Engineer: The target is the ProP effector from Niveibacterium: MFRAWQPLAIGVDKQLIALHPEFPVKALKTALLIHTRSLPYYRNMAKATQRFALDGSIAGEVTDQQRKYASEQIGEIQRKRAEARRAAEEAEKARKAEELRQQKLQLLVSKFGGDKT

The starting antibody Fv, numbered sequentially along each chain: VH: QVQLQQSGPRLVRPSQTLSLTCAISGDSVSANGVGWSWIRQSPSRGLEWLGRTYVYELVFNDYAVSVKSRITVNPDTSRNQFTLQLNSVTPEDTALYYCARDIDEGSIFYDGGFEYWGQGTLVTVSS VL: QSALTQPASVSGSPGQSITISCTGTSSDIGGYDYVNWYQQHPDKAPKVLLYEVNQRPSGVSSRFSGSKSGNTASLTISGLQAEDQADYHCSSATDGYHVVFGGGTKLTVL

Here is the predicted structure of the unmutated complex.
Amino acid sequence: MFRAWQPLAIGVDKQLIALHPEFPVKALKTALLIHTRSLPYYRNMAKATQRFALDGSIAGEVTDQQRKYASEQIGEIQRKRAEARRAAEEAEKARKAEELRQQKLQLLVSKFGGDKT
Amino acid sequence: QVQLQQSGPRLVRPSQTLSLTCAISGDSVSANGVGWSWIRQSPSRGLEWLGRTYVYELVFNDYAVSVKSRITVNPDTSRNQFTLQLNSVTPEDTALYYCARDIDEGSIFYDGGFEYWGQGTLVTVSS
Amino acid sequence: QSALTQPASVSGSPGQSITISCTGTSSDIGGYDYVNWYQQHPDKAPKVLLYEVNQRPSGVSSRFSGSKSGNTASLTISGLQAEDQADYHCSSATDGYHVVFGGGTKLTVL
Repeated sequence: MFRAWQPLAIGVDKQLIALHPEFPVKALKTALLIHTRSLPYYRNMAKATQRFALDGSIAGEVTDQQRKYASEQIGEIQRKRAEARRAAEEAEKARKAEELRQQKLQLLVSKFGGDKT
Repeated sequence: QVQLQQSGPRLVRPSQTLSLTCAISGDSVSANGVGWSWIRQSPSRGLEWLGRTYVYELVFNDYAVSVKSRITVNPDTSRNQFTLQLNSVTPEDTALYYCARDIDEGSIFYDGGFEYWGQGTLVTVSS
Repeated sequence: QSALTQPASVSGSPGQSITISCTGTSSDIGGYDYVNWYQQHPDKAPKVLLYEVNQRPSGVSSRFSGSKSGNTASLTISGLQAEDQADYHCSSATDGYHVVFGGGTKLTVL
């Protein structure tokens, strides 16, 4: 079920908590939150019509509004990842430019500042 | 022992940007699975949820449809705070603004409510 | 204006039970079990009383209880006390992880 990224029944987090009292509740919630906010999950939600319980049975529907929300989140995640890539590329450019500037400054100091031996 | 302390200007001119800050103590703005929201209150509209930020590898946001084109909510991990920016304000944006934290015991699929609230900031939008 | 409908006011006498309704649609109250209730005294921030329809946070009196049927959620306050005089707000999850509020109810204790 989780490996196939199937849309999960509403309330599945409560069911998992009840079935696994030996696990920290916060860890189970965090794992489910990461799973349900992932691109593979949103891609399936954007196309799905049915939700599934832990046993694989059909347990509710995915509404038109929920499919639309998933599609919007896919776009938002992709936009934020593209922005992060551009920001990382610009930071690397800036770092290399500063490194080059420091190298040029070092050359200038060694020509006019004397020999360090 | 979570506490939320708000700051920001109380008077904003129409067409300008409303900016508010919520400083957090007793918790981290980047805590796993924790949502941080802005909510406003006016006599004519009552309580109105505006938007949320939460951090999972990336920053994620949910925004109310009524303000989606004008709102930004950002976490600041270095200062342990989160901010509201609402662009192009009108007198309709005059309200008492609250920041709030999601309840720990709530469901991850949907909000379990807002357990901790800031003190409120009355913002007037007027010429 | 508000997405959820609450009565503007209710009143009761000390010791009585009162109920405040919150009516929405199948896209919020009817579709999800994520209804919250807040108490707000004058000049103060709201305080959560109930979440997920009927769950009480630590420190909230068992005099506050909640239920829902169809598109209507209810807050019941038993053993009404003078300090219960306040505004009461409901909220619900809706599609897309959004939150909608009711218009609020003023409770007067006579």

All structures and binding effects here are computed predictions, not laboratory measurements.

Does the VH V34->D candidate bind less well than the starting design?

Analyst: No, it is predicted to bind better, and becomes the incumbent. The starting design has no reliable pose, and the new CDR-H1 aspartate makes no stable target contact, so contacts don't explain the gain.

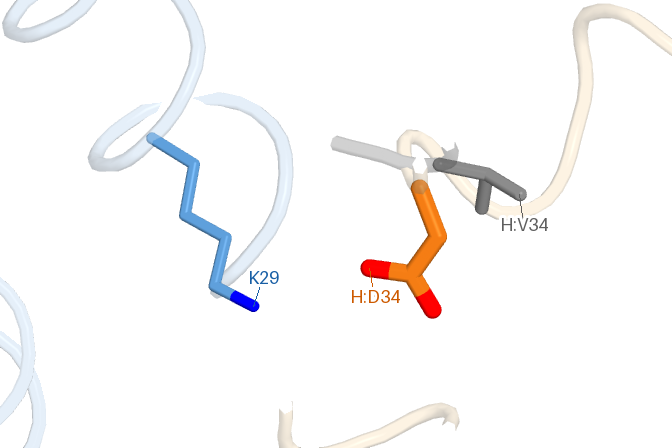
VH V34->D near target K29, with the old binder overlaid on the new pose, the old side chain gray, the new orange and the target blue. Each close-up shows one of several predicted models, with close polar atoms joined by dashes; only those that persist from model to model count as bonds in the text.

Engineer: Do VH A31->I, Y54->E and E57->L with VL Y97->R affect binding at all?

Analyst: Not really; the prediction is neutral, so the incumbent stays. VH E54 forms a salt bridge with target R37, but VL R97 brings positive charge beside that same arginine, and VH 57 loosens against target T30. These effects may cancel.

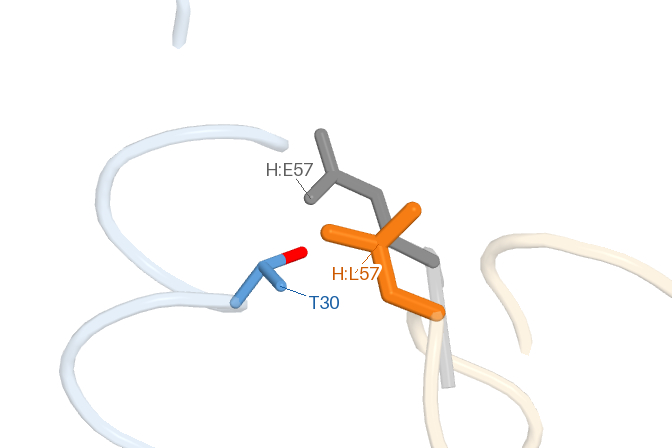
VH E57->L beside target T30.

Engineer: I need a binder at least as good as the incumbent. Does VH I108->P with VL S27->L, Y34->K and Y97->D clear that bar?

Analyst: No, predicted binding falls far short, with no dependable pose. VH I108 in CDR-H3 normally nestles against target D13, K29, L32 and L33, its backbone hydrogen-bonding to D13. Proline constrains the backbone and lacks an amide hydrogen, making it a plausible culprit, though the other mutations may contribute.

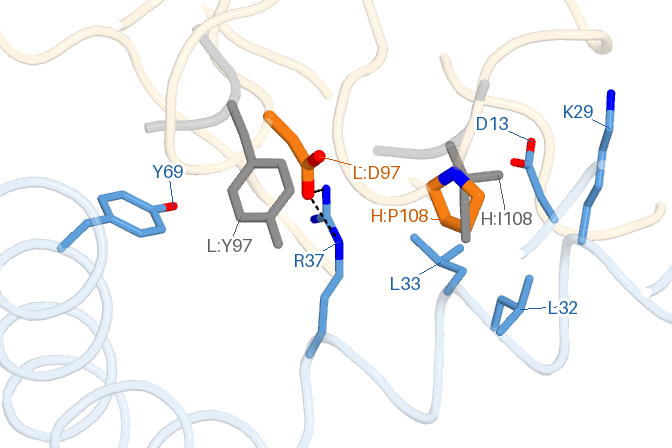
VH I108->P and VL Y97->D with target D13, L32, L33, R37 and Y69.

Engineer: Does VH S107->L with VL Y97->V bind less well than the incumbent?

Analyst: Yes, less well in the prediction, and the pose becomes uncertain. VH S107 hydrogen-bonds to target D13, while VL Y97 only grazes target R37. Losing the serine hydroxyl could explain the drop, but neither mutation is isolated.

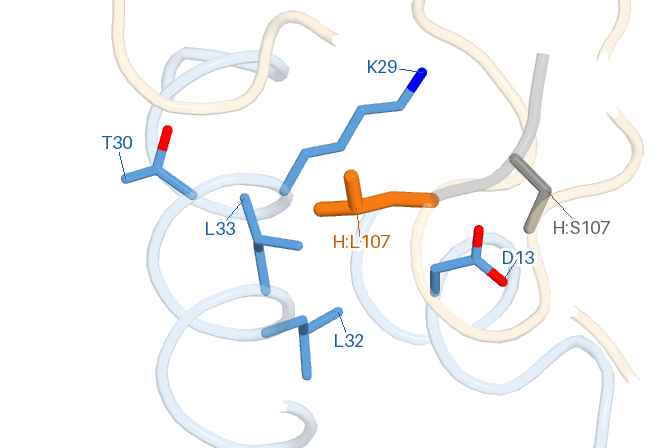
VH S107->L with target D13, K29 and L33.

Engineer: Do VH Y54->Q and Y56->L do anything to binding?

Analyst: Yes, they greatly strengthen predicted binding, and both carry forward. In CDR-H2, a glancing tyrosine gives way to VH Q54, which hydrogen-bonds to target R37. VH Y56 lies against target K26, K29, T30 and L33, whereas its replacement meets L33 and R37. The pose shifts, bringing VH N32 to target K26 and T30, and VH L58 to target I77. The smaller side chains may together allow better seating.

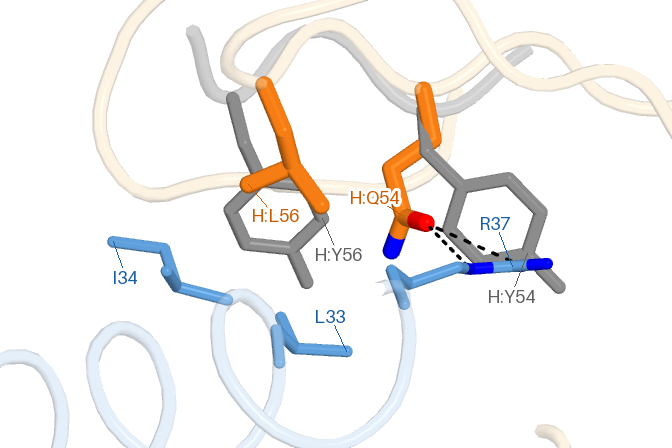
VH Y54->Q and Y56->L with target L33, I34 and R37, the old binder overlaid on the new pose.

Engineer: Is VH F60->R at least as good as this incumbent?

Analyst: No, its predicted binding falls short. VH F60 rests against target R37 and I77. Arginine keeps only the R37 contact, and probably suffers from pairing like charges.

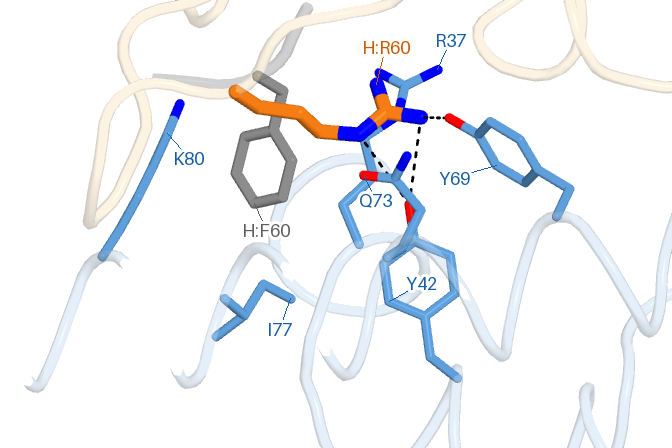
VH F60->R with target R37, Y69 and I77.

Engineer: Does VH N32->D bind less well?

Analyst: No, it is expected to bind about as well, and isn't kept. Aspartate preserves the backbone hydrogen bond to target T30 and adds a salt bridge to K26, while VH L58 leaves target I77. An extra charge pair need not bring a net gain.

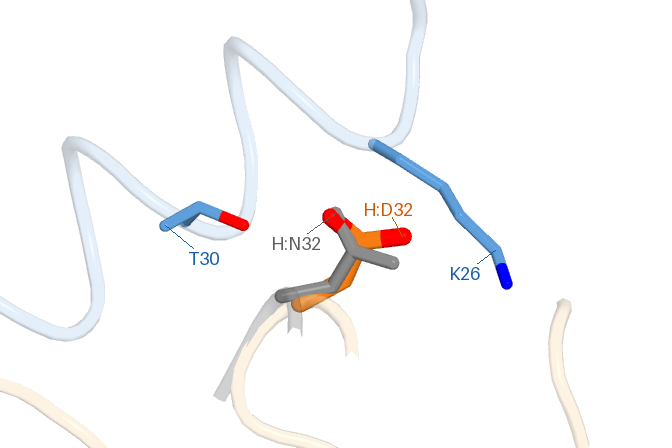
VH N32->D with target K26 and T30.

Engineer: Do VH E57->L, F60->M, D104->G and I108->L change binding?

Analyst: Yes, they weaken modelled binding. VH M60 keeps phenylalanine's partners and VH L57 gains target I34. However, VH G104 loses the salt bridge to target K26, and VH S107 and L108 no longer hydrogen-bond to target D13. A loosened CDR-H3 seems likely, though no single mutation can be blamed.

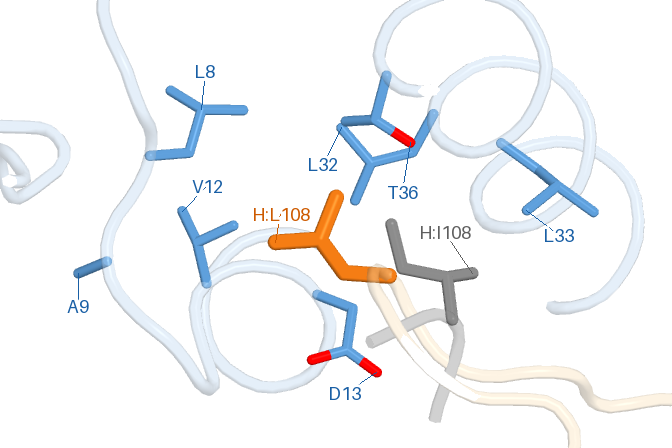
VH I108->L with target D13, L32, L33 and T36.

Engineer: Does VH L58->K meet the incumbent's standard?

Analyst: No, it is predicted to bind worse. Leucine touches target I77, whereas lysine finds no lasting partner. The pose moves, and VH F60 also loses I77. Repulsion from nearby target K80 and R81 may contribute.

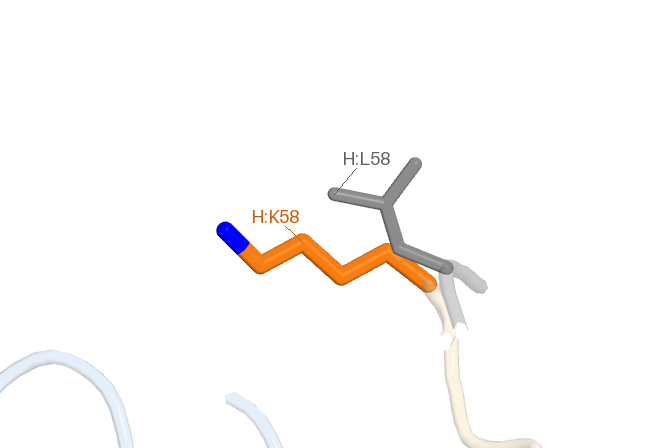
VH L58->K, with the old binder overlaid on the new pose.

Engineer: Does the candidate with VH D34->E and V59->E bind less well?

Analyst: No, computed binding is similar, so the incumbent stands. In its current pose, VH D34 forms a salt bridge with target K26, which glutamate merely brushes. VH 59 keeps its hydrogen bond to target K80, presumably because that bond uses backbone.

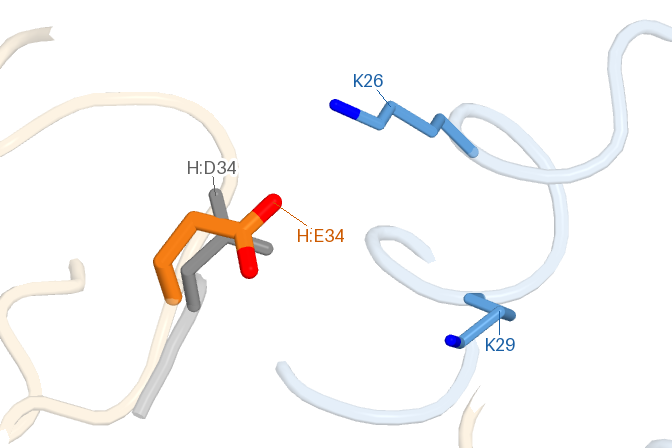
VH D34->E with target K26 and K29.

Engineer: Does VH F109->W make any difference?

Analyst: Not really; it is predicted to be neutral and isn't adopted. Phenylalanine contacts target V12 and D13. Tryptophan spreads across target L8, I10, V12 and T36 and hydrogen-bonds to D13, while VL Y97 loses target R37. The site apparently accommodates a larger ring without rewarding it.

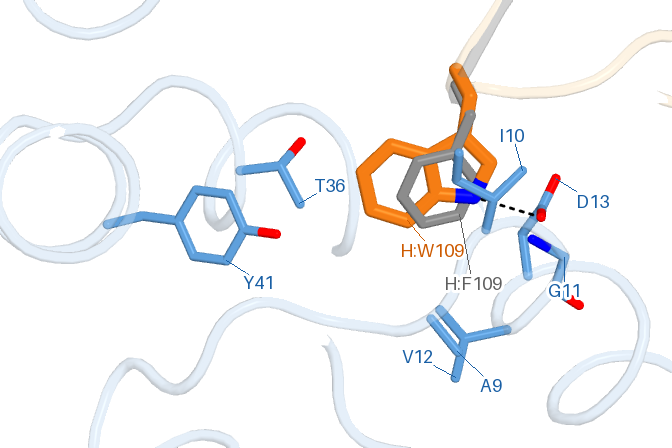
VH F109->W with target I10, V12, D13 and T36.

Engineer: Do VH D34->I and D111->F clear the incumbent's bar?

Analyst: Yes, they roughly match its predicted binding, without replacing it. VH I34 gives up the salt bridge to target K26, suggesting that bridge is dispensable. VH 111, previously unengaged, just skims target L33 and R37.

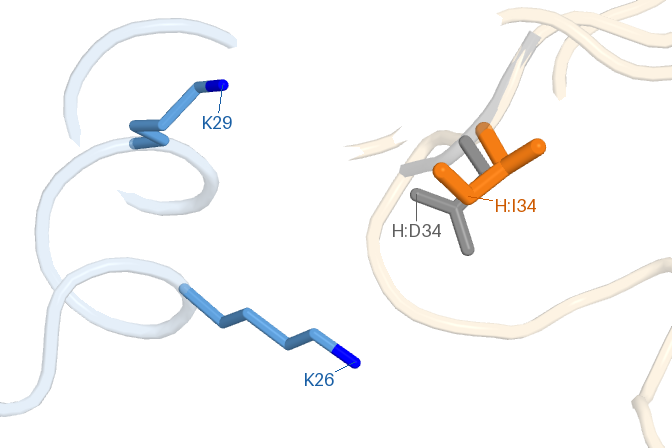
VH D34->I with target K26 and K29.

Engineer: Is VH Q54->K a weaker binder?

Analyst: No, it is modelled as about equal, and glutamine stays. The hydrogen bond to target R37 gives way to neighboring like charges, and VH D62 loses its salt bridge there. The contacts don't explain this tolerance, but glutamine's bond appears inessential.

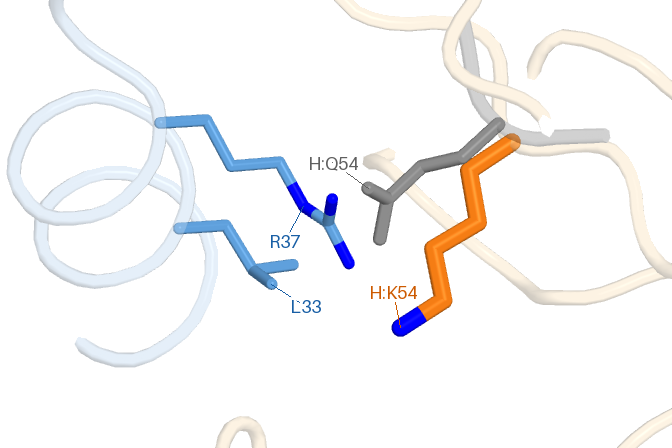
VH Q54->K with target L33 and R37.

Engineer: Does VH L58->D alter binding at all?

Analyst: Not appreciably in the prediction, so leucine remains. Aspartate trades contact with target I77 for a salt bridge to R81. Since lysine fares worse here, this basic stretch seems to accept negative charge more readily than positive.

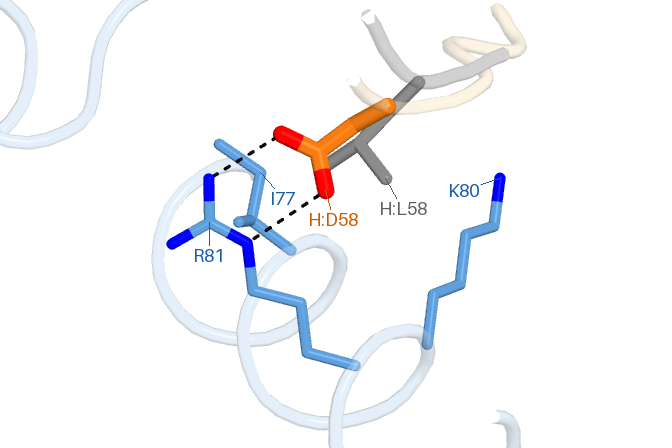
VH L58->D with target I77, K80 and R81.

Engineer: Can VH D34->N, L56->F and F109->Y with VL Y34->I at least match the incumbent?

Analyst: No, predicted binding is far worse. VH N34 loses target K26, VH F56 trades target R37 for I34, and VL I34 loses target I10. VH Y109 moves from target V12 and D13 to A9 and I10. With several loops disturbed, the cause is unresolved.

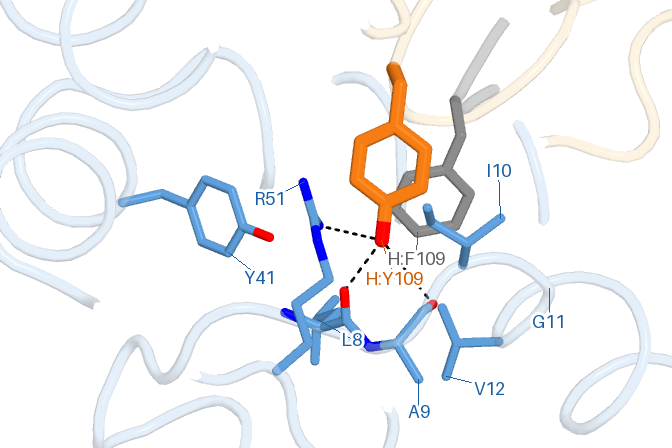
VH F109->Y with target A9, I10 and V12.

Engineer: Does combining VH N32->S, L56->Y, S107->N and F109->Y give a weaker binder?

Analyst: Yes, much weaker by prediction. VH S32 loses the backbone bond to target T30, VH Y56 leaves target L33 and R37, and VH Y109 moves to target T36. VH N107 still bonds to target D13, but VH I108's backbone does not. This candidate and the previous one share an aromatic VH 56 and VH Y109, making both suspects.

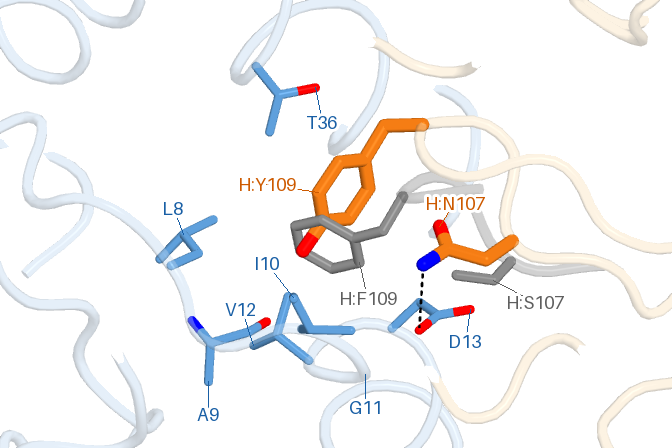
VH F109->Y and S107->N with target I10, V12, D13 and T36.

Engineer: Do VH F60->L, D102->P and Y110->T with VL G96->R affect binding?

Analyst: Yes, they strengthen predicted binding and carry forward. In CDR-L3, where glycine only grazes target Y69, VL R96 forms a salt bridge with target E72. VL Y97 gains a hydrogen bond to target R51. VH L60 keeps target R37 but loses I77, VH T110 gives up target I10 and Q66, and VH 102 stays unengaged. The new polar contacts may outweigh the losses, but credit belongs to the set.

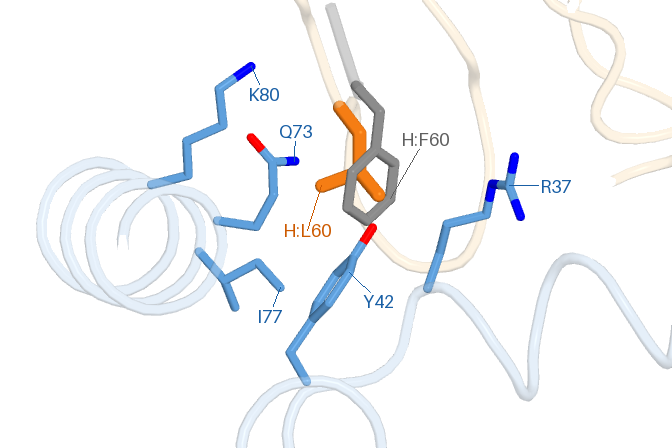
VH F60->L with target R37, Q73 and I77.

Engineer: Which design is best overall?

Analyst: That last candidate, predicted to bind far better than the start, with a confidently modelled interface: VH: QVQLQQSGPRLVRPSQTLSLTCAISGDSVSANGDGWSWIRQSPSRGLEWLGRTQVLELVLNDYAVSVKSRITVNPDTSRNQFTLQLNSVTPEDTALYYCARPIDEGSIFTDGGFEYWGQGTLVTVSS VL: QSALTQPASVSGSPGQSITISCTGTSSDIGGYDYVNWYQQHPDKAPKVLLYEVNQRPSGVSSRFSGSKSGNTASLTISGLQAEDQADYHCSSATDRYHVVFGGGTKLTVL

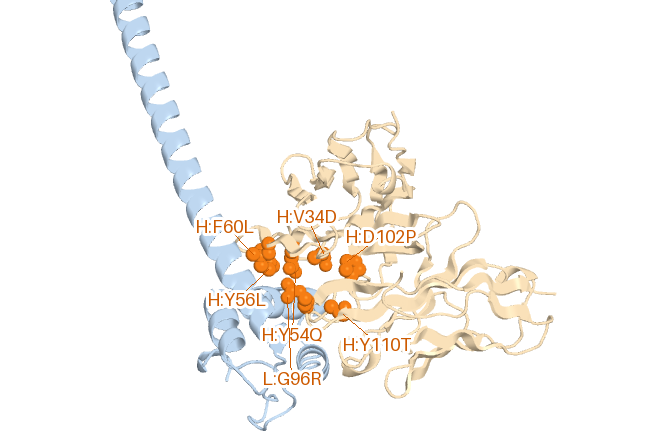
The final complex, with the target pale blue, the binder pale orange and side chains differing from the start as orange spheres.

Engineer: What does this target want from a binder?

Analyst: The predictions favor a CDR-H3 with acidic VH D104 at target K26, small polar VH S107 at target D13, branched hydrophobic VH I108 against target L32 and L33, and phenylalanine or tryptophan at VH 109 over target I10 and V12.

They also favor leucine at VH 56 against target L33 and R37, a hydrophobic VH 60 alongside R37, and basic VL R96 facing target E72, although the gains there come from grouped mutations. VH 34 and 54 tolerate varied side chains once CDR-H2 is reseated.

They disfavor positive charge at VH 58 or 60. Less certainly, because the evidence comes from combinations, they argue against aromatics at VH 56, tyrosine at VH 109 and disrupting CDR-H3's hydrogen bonds to target D13.